# Fitting a minibinder to the β-sheet of a lipopolysaccharide core biosynthesis protein

The surface that the binder covers comprises the edge of a β-sheet, the largely hydrophobic face beside it, and a rim formed by an N-terminal loop and a helix bearing charged side chains. It belongs to a lipopolysaccharide core biosynthesis protein from Enterobacteriaceae. The starting design, a 63-residue minibinder, pairs a strand with the sheet edge and lays two helices against the face. All structures described here, and all gains, losses and ties, are computed rather than measured.

Target sequence: MIDTDYGKYILKVFSPKVKSTERFFKSLVKGDYYENLFRQTDRVRREGFEALNDFYLLAEIKTLRYVKTYVMLIEYIEGVELVDMPEISDGVREKIKQSIFSLHQHGMVSGDPHKGNFILQGNEIRIIDLSGKRPSRQRQAKDRIDLERHYGIKNNVKDFGFYLLIYKKKIRNFLRRIKGKEKR

Starting binder sequence: RDFEVRFHFSPGLKDPGFEKIMRAFIQILFEFLKVLDDDDDDDDDEEREIIIALVDTIRDILR

A model of the two together, with the target as the first chain:
């Protein structure tokens, strides 16, 4: 949080450091990530989802062949972070659940809905630190699973994305067993 | 001028909100310059140059 004559803000600075060839590919992926997060945040807020923190500007500082630094100026949200609350009421749990559901309806995912990413502002839940990754049924299902892990909010939705997550895990375990149990 | 700066602004940011945000950002950048000037001499030259490039670009945008 940075206090200025014009209000309070959050400043985020990211300077990716990569090797030559690896640096090129990682820089492309990282650049798309922050720009996408910026654009998608603005889009869903304009669609009416105002629980999400606002992103005011994104500055890209480029040198020759790659983006050296990203700087973001972001809304500071006053309130109580859920991580600082000793107990979370059933009412607050329902607000978290509905907030994530609404976020998914607007085509975004949290990516990591832990207690540090929610702020209770009066009677409303505000959301920070969203993922800039493209939404998918798997990523939405992961959000719901993580809500159960972090808050005890039961995940009753076992849709296609939920089963894809389970199936991916089974494939990885199978491949790991093949490598570790080479026979013949 | 070793750096190229590009800004992206929220399309929903309206005047005078745009000017307010830009002035806040300049104030933040000047505070960082003060910290760098007071404590460091060798390792912060690149960071100082980045901050100056940002300030110069914002001043051009504002006036």
């Amino acid at each position: 949080m940075i206090d200025t004559d014009y209000g309070k803000y959050i400043l985020k600075v990211f300077s990716p450091k990569v090797k030559s060839t690896e640096r090129f590919f990682k820089s492309l992926v990282k650049g798309d990530y922050y720009e996408n997060l910026f654009r998608q945040t603005d889009r869903v807020r304009r669609e009416g989802f105002e629980a999400l923190n606002d992103f005011y500007l994104l500055a890209e500082i480029k040198t020759l062949r790659y983006v050296k630094t990203y700087v973001m100026l972001i809304e500071y949200i006053e309130g109580v972070e859920l991580v600082d609350m000793p107990e979370i009421s059933d009412g607050v749990r329902e607000k978290i659940k509905q907030s994530i559901f609404s976020l998914h309806q607007h085509g975004m995912v949290s990516g990591d809905p832990h207690k540090g990413n929610f702020i209770l502002q009066g009677n409303e839940i505000r959301i920070i630190d969203l993922s800039g990754k493209r939404p998918s049924r798997q990523r939405q299902a992961k959000d719901r699973i993580d809500l159960e892990r972090h808050y005890g909010i039961k995940n009753n939705v076992k849709d296609f994305g939920f089963y894809l997550l389970i199936y991916k895990k089974k494939i990885r375990n199978f491949l790991r067993r093949i490598k570790g149990k080479e026979k013949r | 001028r070793d750096f190229e700066v590009r800004f992206h602004f929220s399309p929903g940011l309206k005047d005078p909100g745009f000017e307010k945000i830009m002035r806040a950002f300049i104030q933040i950048l000047f505070e960082f310059l003060k910290v760098l000037d007071d404590d460091d001499d060798d390792d912060d030259d690149e960071e100082r140059e980045i901050i100056i490039a940002l300030v110069d670009t914002i001043r051009d945008i504002l006036r």

Each trial applies one or more changes to the template, the best binder so far, and is compared with it.

## Trial 1: D2N+E4F+F32L

D2N+E4F+F32L scores about level with the template. Binder F4 keeps the backbone hydrogen bond that E4 makes with target K62 and adds packing against target L64. Binder L32 largely loses the contact that F32 has with target L11, while position 2 stays peripheral. A gain and a loss may cancel, or neither may matter much. The template stays as it is.

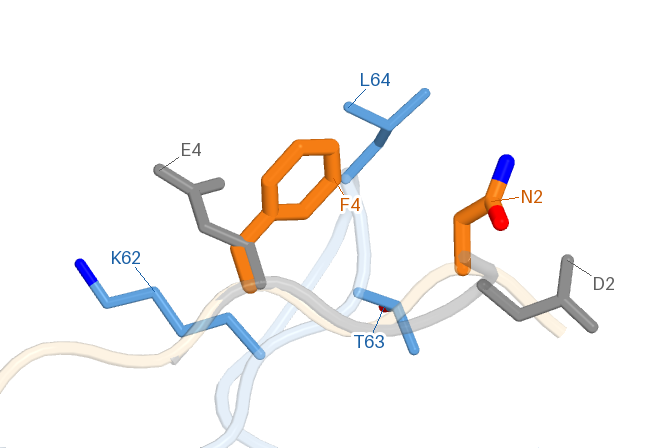
E4F and D2N are shown near target K62, T63 and L64, with old side chains in gray, new ones in orange and target residues in blue. The close-ups each come from a single predicted structure, whose polar contacts are dashed; some don't hold up in repeat predictions, and the text doesn't count them.

## Trial 2: I50Q

I50Q leaves predicted binding essentially unchanged. In the binder's second helix, glutamine rests against target I61 as isoleucine does, and adds a hydrogen bond to target T69. The site appears to accept a polar tip on a side chain that still packs, but the change is not kept.

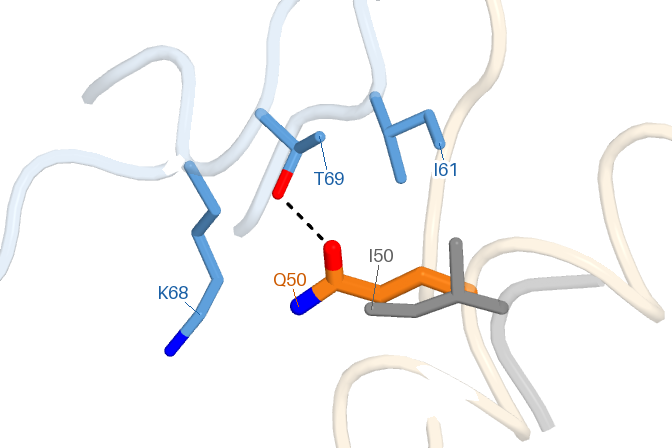
I50Q is shown with target I61, K68 and T69.

## Trial 3: H8I+F9A+P11S

H8I+F9A+P11S is predicted to strengthen binding. On the binder strand, I8 gives up histidine's packing and hydrogen bond with target E60 but reaches target E35 and R39, retaining contact with target F38 and the backbone bond to target L58. F9A removes packing against target L57. In the following loop, proline merely lies against target D42, whereas serine hydrogen-bonds to it through both backbone and side chain. Binder R6 also gains a salt bridge to target E35, although it now lies near the like charge of target R39.

Serine offers an amide hydrogen and a hydroxyl, both missing from proline and both suited to a carboxylate. This may contribute, but no change is isolated. All three enter the template.

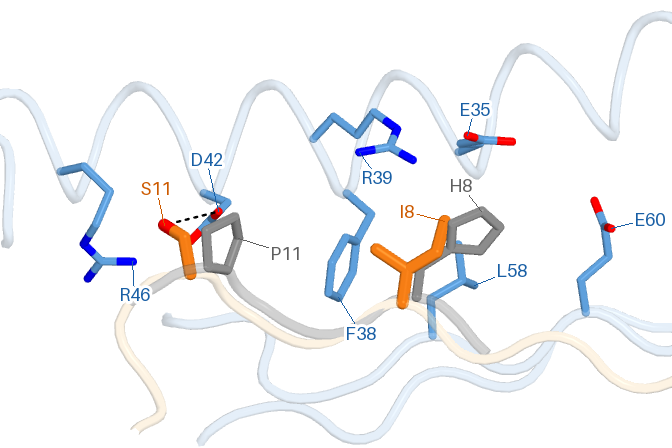
H8I and P11S are shown among target E35, F38, R39, D42, R46, L58 and E60.

## Trial 4: D2V+F3L+A24R+F25P

D2V+F3L+A24R+F25P scores far below the template, and the variant cannot be placed reliably on the target. In the template, binder F3 lies against target I61 and T63, A24 against target Y6 and Y9, and F25 against target L11, L57 and V71. Proline removes the F25 ring and probably distorts the first helix, while arginine may crowd the space that alanine fills. Their effects cannot be separated from those of the N-terminal changes.

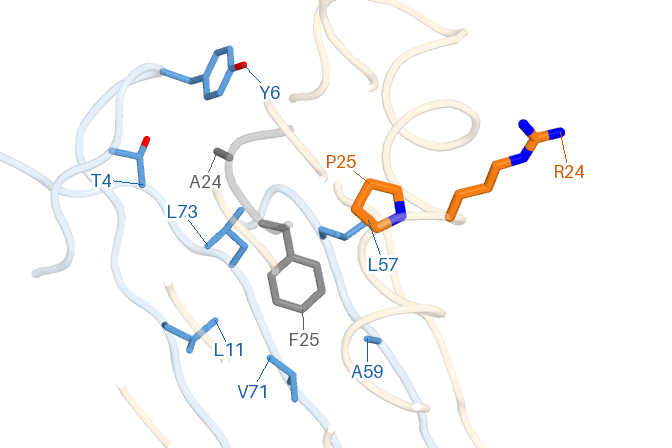
F25P and A24R, laid onto the template's pose, are shown with target T4, Y6, L11, L57, A59, V71 and L73.

## Trial 5: F3W+R6H+S10L+A24W

F3W+R6H+S10L+A24W is predicted to weaken binding greatly, leaving no dependable model of the complex. Histidine is unlikely to maintain the salt bridges from binder R6 to target E35 and E60, and leucine lacks the hydroxyl with which binder S10 bonds to target D42. Tryptophan adds bulk at binder positions 3 and 24, where smaller residues already meet the target. Any of these could contribute.

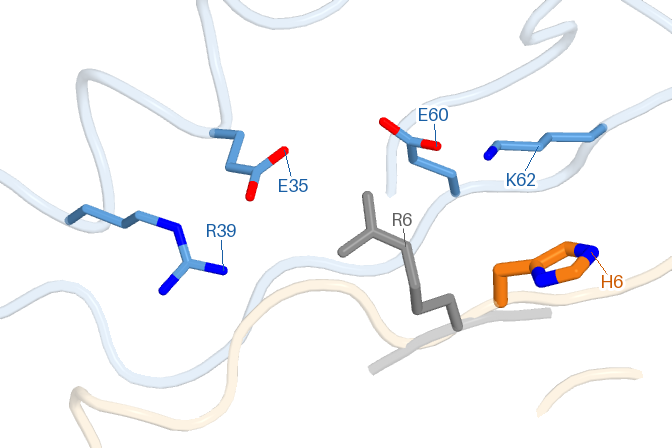
R6H is shown beside target E35, R39, E60 and K62.

## Trial 6: I28L

I28L scores above the template and is carried forward. From the binder's first helix, isoleucine contacts target I2 and T4; leucine keeps both and extends to target M1 and L11. Nearby, binder A24 gains contact with target T4, and binder F25 with target A59, although the second helix loses some contacts.

The two side chains have the same size, so shape is the likely cause. Leucine branches farther from the backbone, which may fit this patch better, and it is generally more at home in a helix.

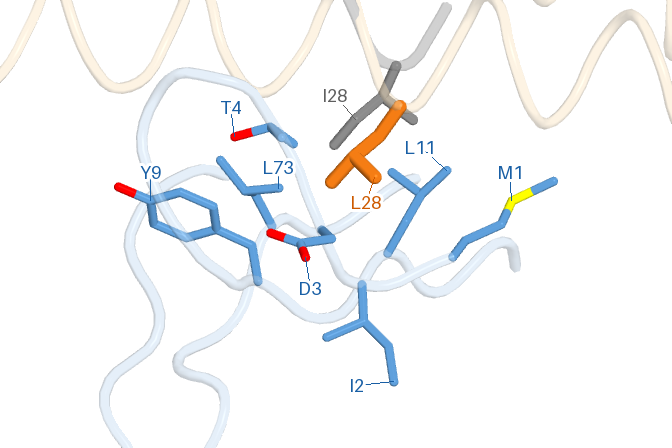
I28L is shown with target M1, I2, D3, T4, Y9, L11 and L73.

## Trial 7: V5Y+F7T+A9K+I21K

A large loss of binding is predicted for V5Y+F7T+A9K+I21K, whose bound position is uncertain. In the template, binder V5 touches target I61, F7 covers target L57 and A59, and I21 nestles among target Y9, Y56 and L73. Lysines at binder positions 9 and 21 would bring charge onto this mostly nonpolar face. The cost of burying them is one plausible explanation, alongside the altered shapes at positions 5 and 7.

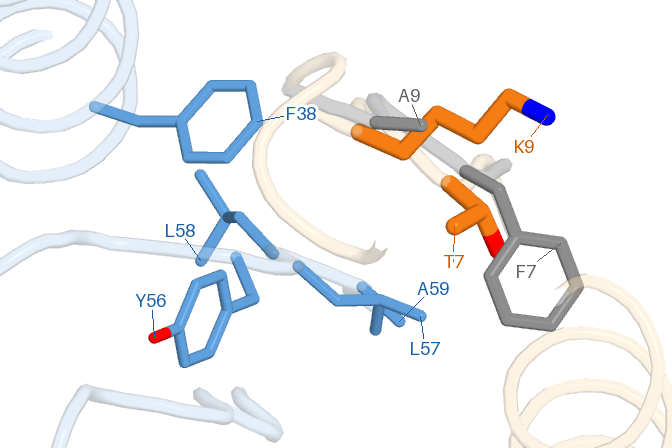
A9K and F7T are shown with target F38, Y56, L57, L58 and A59.

## Trial 8: E4K+F7Y+I8K+F25N

E4K+F7Y+I8K+F25N scores far below the template and yields no trustworthy complex. Binder F25 ordinarily spans target L11, L57, A59, V71 and L73, a hydrophobic patch that a small, polar asparagine would cover poorly. The binder strand simultaneously receives two lysines and a tyrosine, so the loss cannot be assigned to position 25 alone.

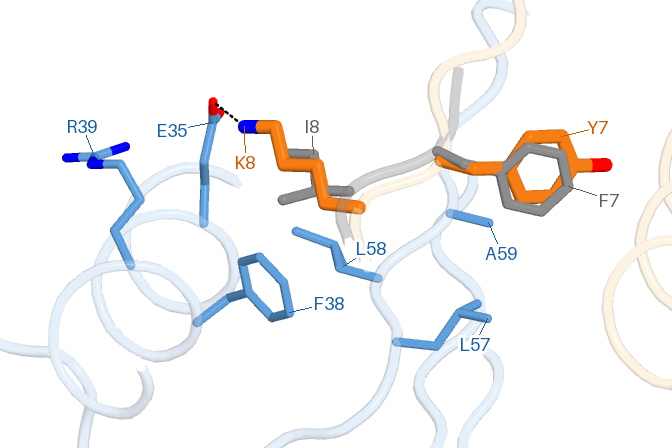
I8K and F7Y are shown near target E35, F38, R39, L57, L58 and A59.

## Trial 9: S11W

S11W is predicted to weaken binding. Tryptophan preserves the loop's backbone bond to target D42 and its packing against target R46, but loses serine's other hydrogen bonds to both. The neighbouring binder S10 also loses its bond to target D42. This charged part of the target helix seems to favor a small hydrogen-bonding group over a broad ring.

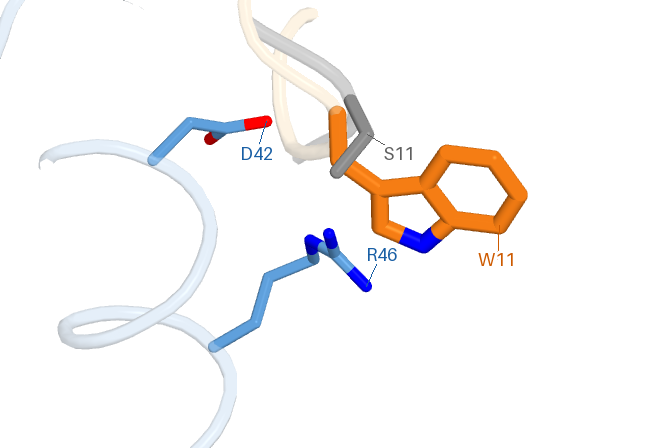
S11W is shown with target D42 and R46.

## Trial 10: R23S

With R23S, the design scores below the template. Both residues contact target Y6 from the first helix, and the only contact lost is a distant one, between binder S11 and target R46. Arginine may cover the tyrosine better or support the helix more than serine does, but the contacts do not settle the cause.

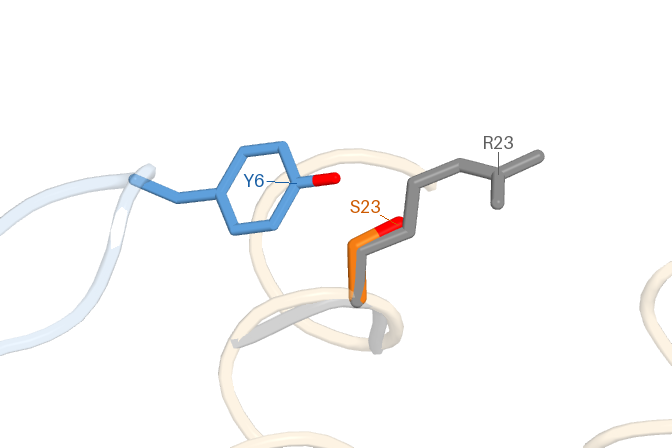
R23S is shown next to target Y6.

## Trial 11: I8L

Weaker binding is predicted for I8L. Like isoleucine, leucine meets target E35, F38, R39 and L58 and keeps the backbone bond to L58. Elsewhere, binder F7 loses contact with target L57, and binder I21 with target L73. A subtle shift in how the binder sits is possible, though the contacts at position 8 itself offer no explanation.

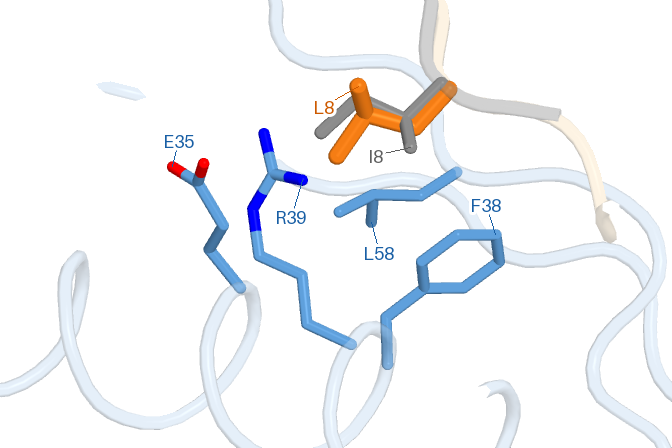
I8L is shown among target E35, F38, R39 and L58.

## Trial 12: E4P+L28M+F32I

E4P+L28M+F32I scores far below the template. Binder F32 lies against target M1, L11 and V13, whereas I32 only grazes L11. Binder M28 exchanges target M1 for Y9 and L73, and binder F25 loses target A59. Binder P4 retains a backbone bond to target K62, although proline generally suits strands poorly. Disturbed packing along the first helix and strain in the strand are both reasonable suspects.

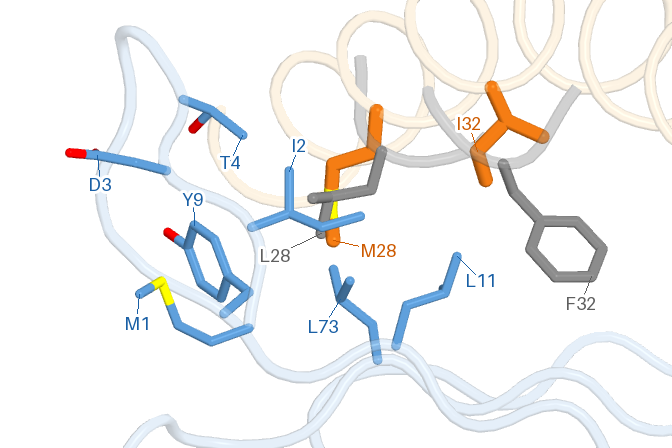
L28M and F32I are shown with target M1, I2, D3, T4, Y9, L11 and L73.

## Trial 13: F3M+E4F+F25H+L54K

F3M+E4F+F25H+L54K is predicted to weaken binding sharply, and no reliable bound arrangement emerges. Binder F25 and L54 converge from different helices on target A59 and V71, so histidine and lysine would put polarity and charge against the same nonpolar patch. F3M also removes the ring that meets target I61 and T63. E4F, tolerated in the combination of trial 1, is a less likely cause.

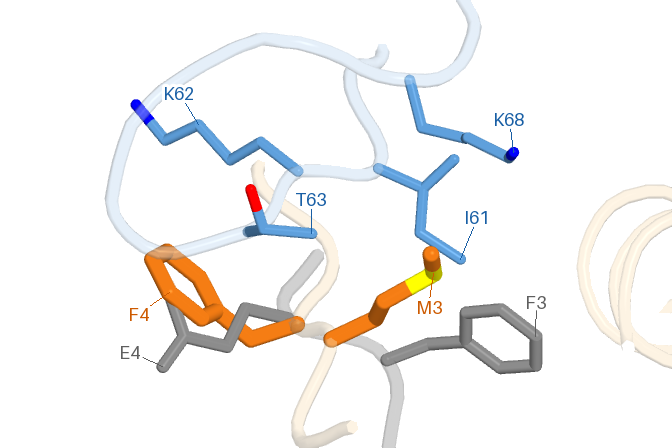
F3M and E4F are shown near target I61, K62, T63 and K68.

## Trial 14: R6T+F7I+K20R+F32Y

R6T+F7I+K20R+F32Y scores above the template, and all four changes are kept. Binder R20 retains lysine's packing against target Y6 and adds a hydrogen bond to its backbone. Binder T6 keeps the backbone pairing with target E60, shedding both the salt bridges to target E35 and E60 and the like-charge approach to target R39. Binder I7 touches target L57 and A59 more lightly than F7, while Y32 holds target L11 and V13 but releases M1. Binder E46 regains a salt bridge with target K68.

Threonine and isoleucine are β-branched and favor strands, which might offset the lost contacts. The new hydrogen bond and relief of repulsion are also plausible contributors, and the trial does not distinguish among them.

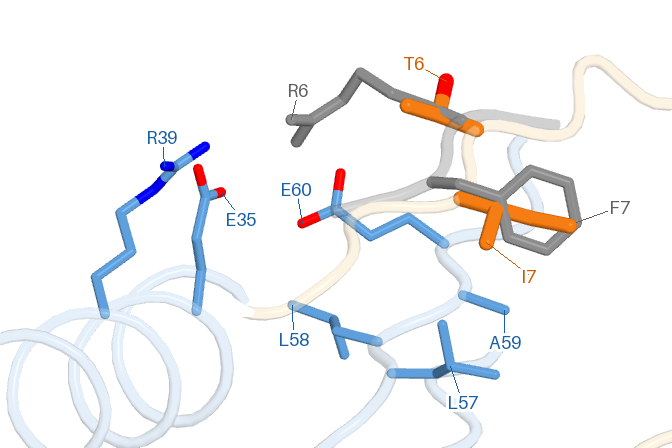
R6T and F7I are shown with target E35, R39, L57, L58, A59 and E60.

## Trial 15: I8K+G12S+I50Q

I8K+G12S+I50Q makes no clear difference to predicted binding and is not adopted. Binder K8 trades packing against target L58 for salt bridges to target E35 and E60, keeping its backbone bond. Binder S12 gains a hydrogen bond to target D54, and Q50 bonds to target T69 while losing packing against K68 and T69. The new polar contacts may only repay the costs of lost packing and displaced water. Lysine's acceptance here suggests that I8K alone does not explain trial 8, although the templates differ.

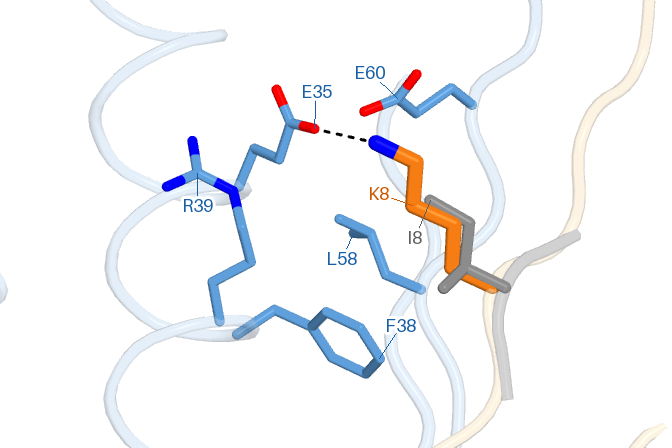
I8K is shown among target E35, F38, R39, L58 and E60.

## Trial 16: I8E+A9L+R20K+L54Y

I8E+A9L+R20K+L54Y scores far below the template, with its placement unresolved. Glutamate at binder position 8 would sit near the acidic target E35 and E60, and R20K probably forfeits the bond to the backbone of target Y6. Binder L9 adds bulk at the sheet edge, and tyrosine may be too large where binder L54 meets target A59 and V71. Without a dependable structure, these remain conjectures.

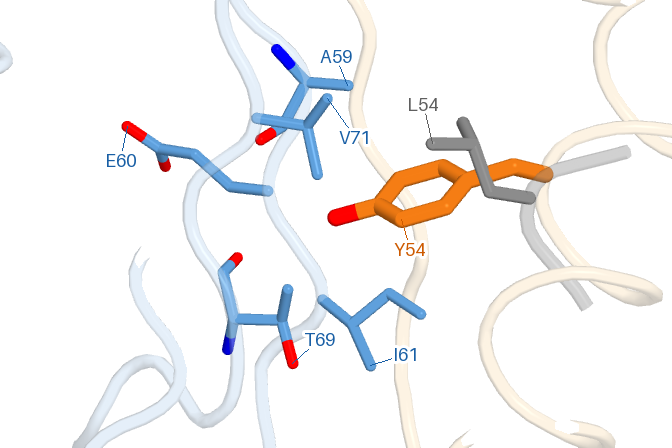
L54Y is shown with target A59, E60, I61, T69 and V71.

## The design with R6T+F7I+H8I+F9A+P11S+K20R+I28L+F32Y

The best design is that of trial 14, which also carries the changes of trials 3 and 6. It scores far above the starting design, and its interface is predicted with confidence.

Final binder sequence: RDFEVTIIASSGLKDPGFERIMRAFIQLLFEYLKVLDDDDDDDDDEEREIIIALVDTIRDILR

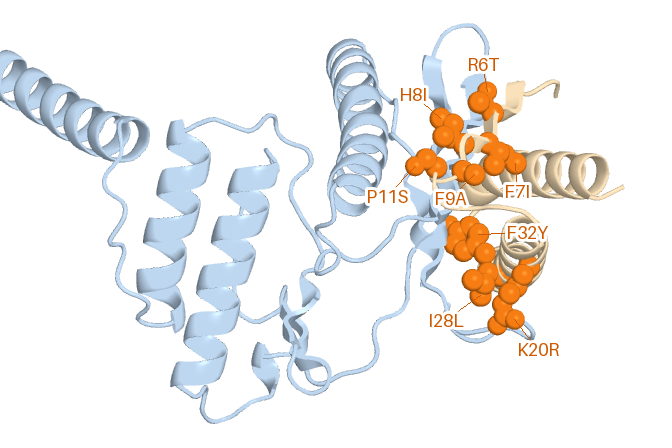
The whole final complex is shown with the target in pale blue, the binder in pale orange and side chains that differ from the start as orange spheres.

The predictions favor a binder whose backbone pairs with the sheet edge, joining positions 4, 6, 8 and 10 to target K62, E60, L58 and Y56. Isoleucine is preferred to leucine at binder position 8, and a small hydrogen-bonding serine at position 11 suits target D42. Over the sheet face, the favored binder has hydrophobic I21, F25 and L54, a small A24, leucine rather than isoleucine at position 28, and an aromatic ring at position 32. Arginines at binder positions 20 and 23 meet target Y6, while position 50 accepts isoleucine or glutamine.

Single changes argue against tryptophan at binder position 11 and serine at position 23. Combined changes argue, less specifically, against proline or polar residues at position 25, charge at positions 21 and 54, and bulk at position 24. Added salt bridges and hydrogen bonds at the rim do not necessarily improve predicted binding; the favored designs keep the backbone paired and the hydrophobic face covered by side chains of fitting shape.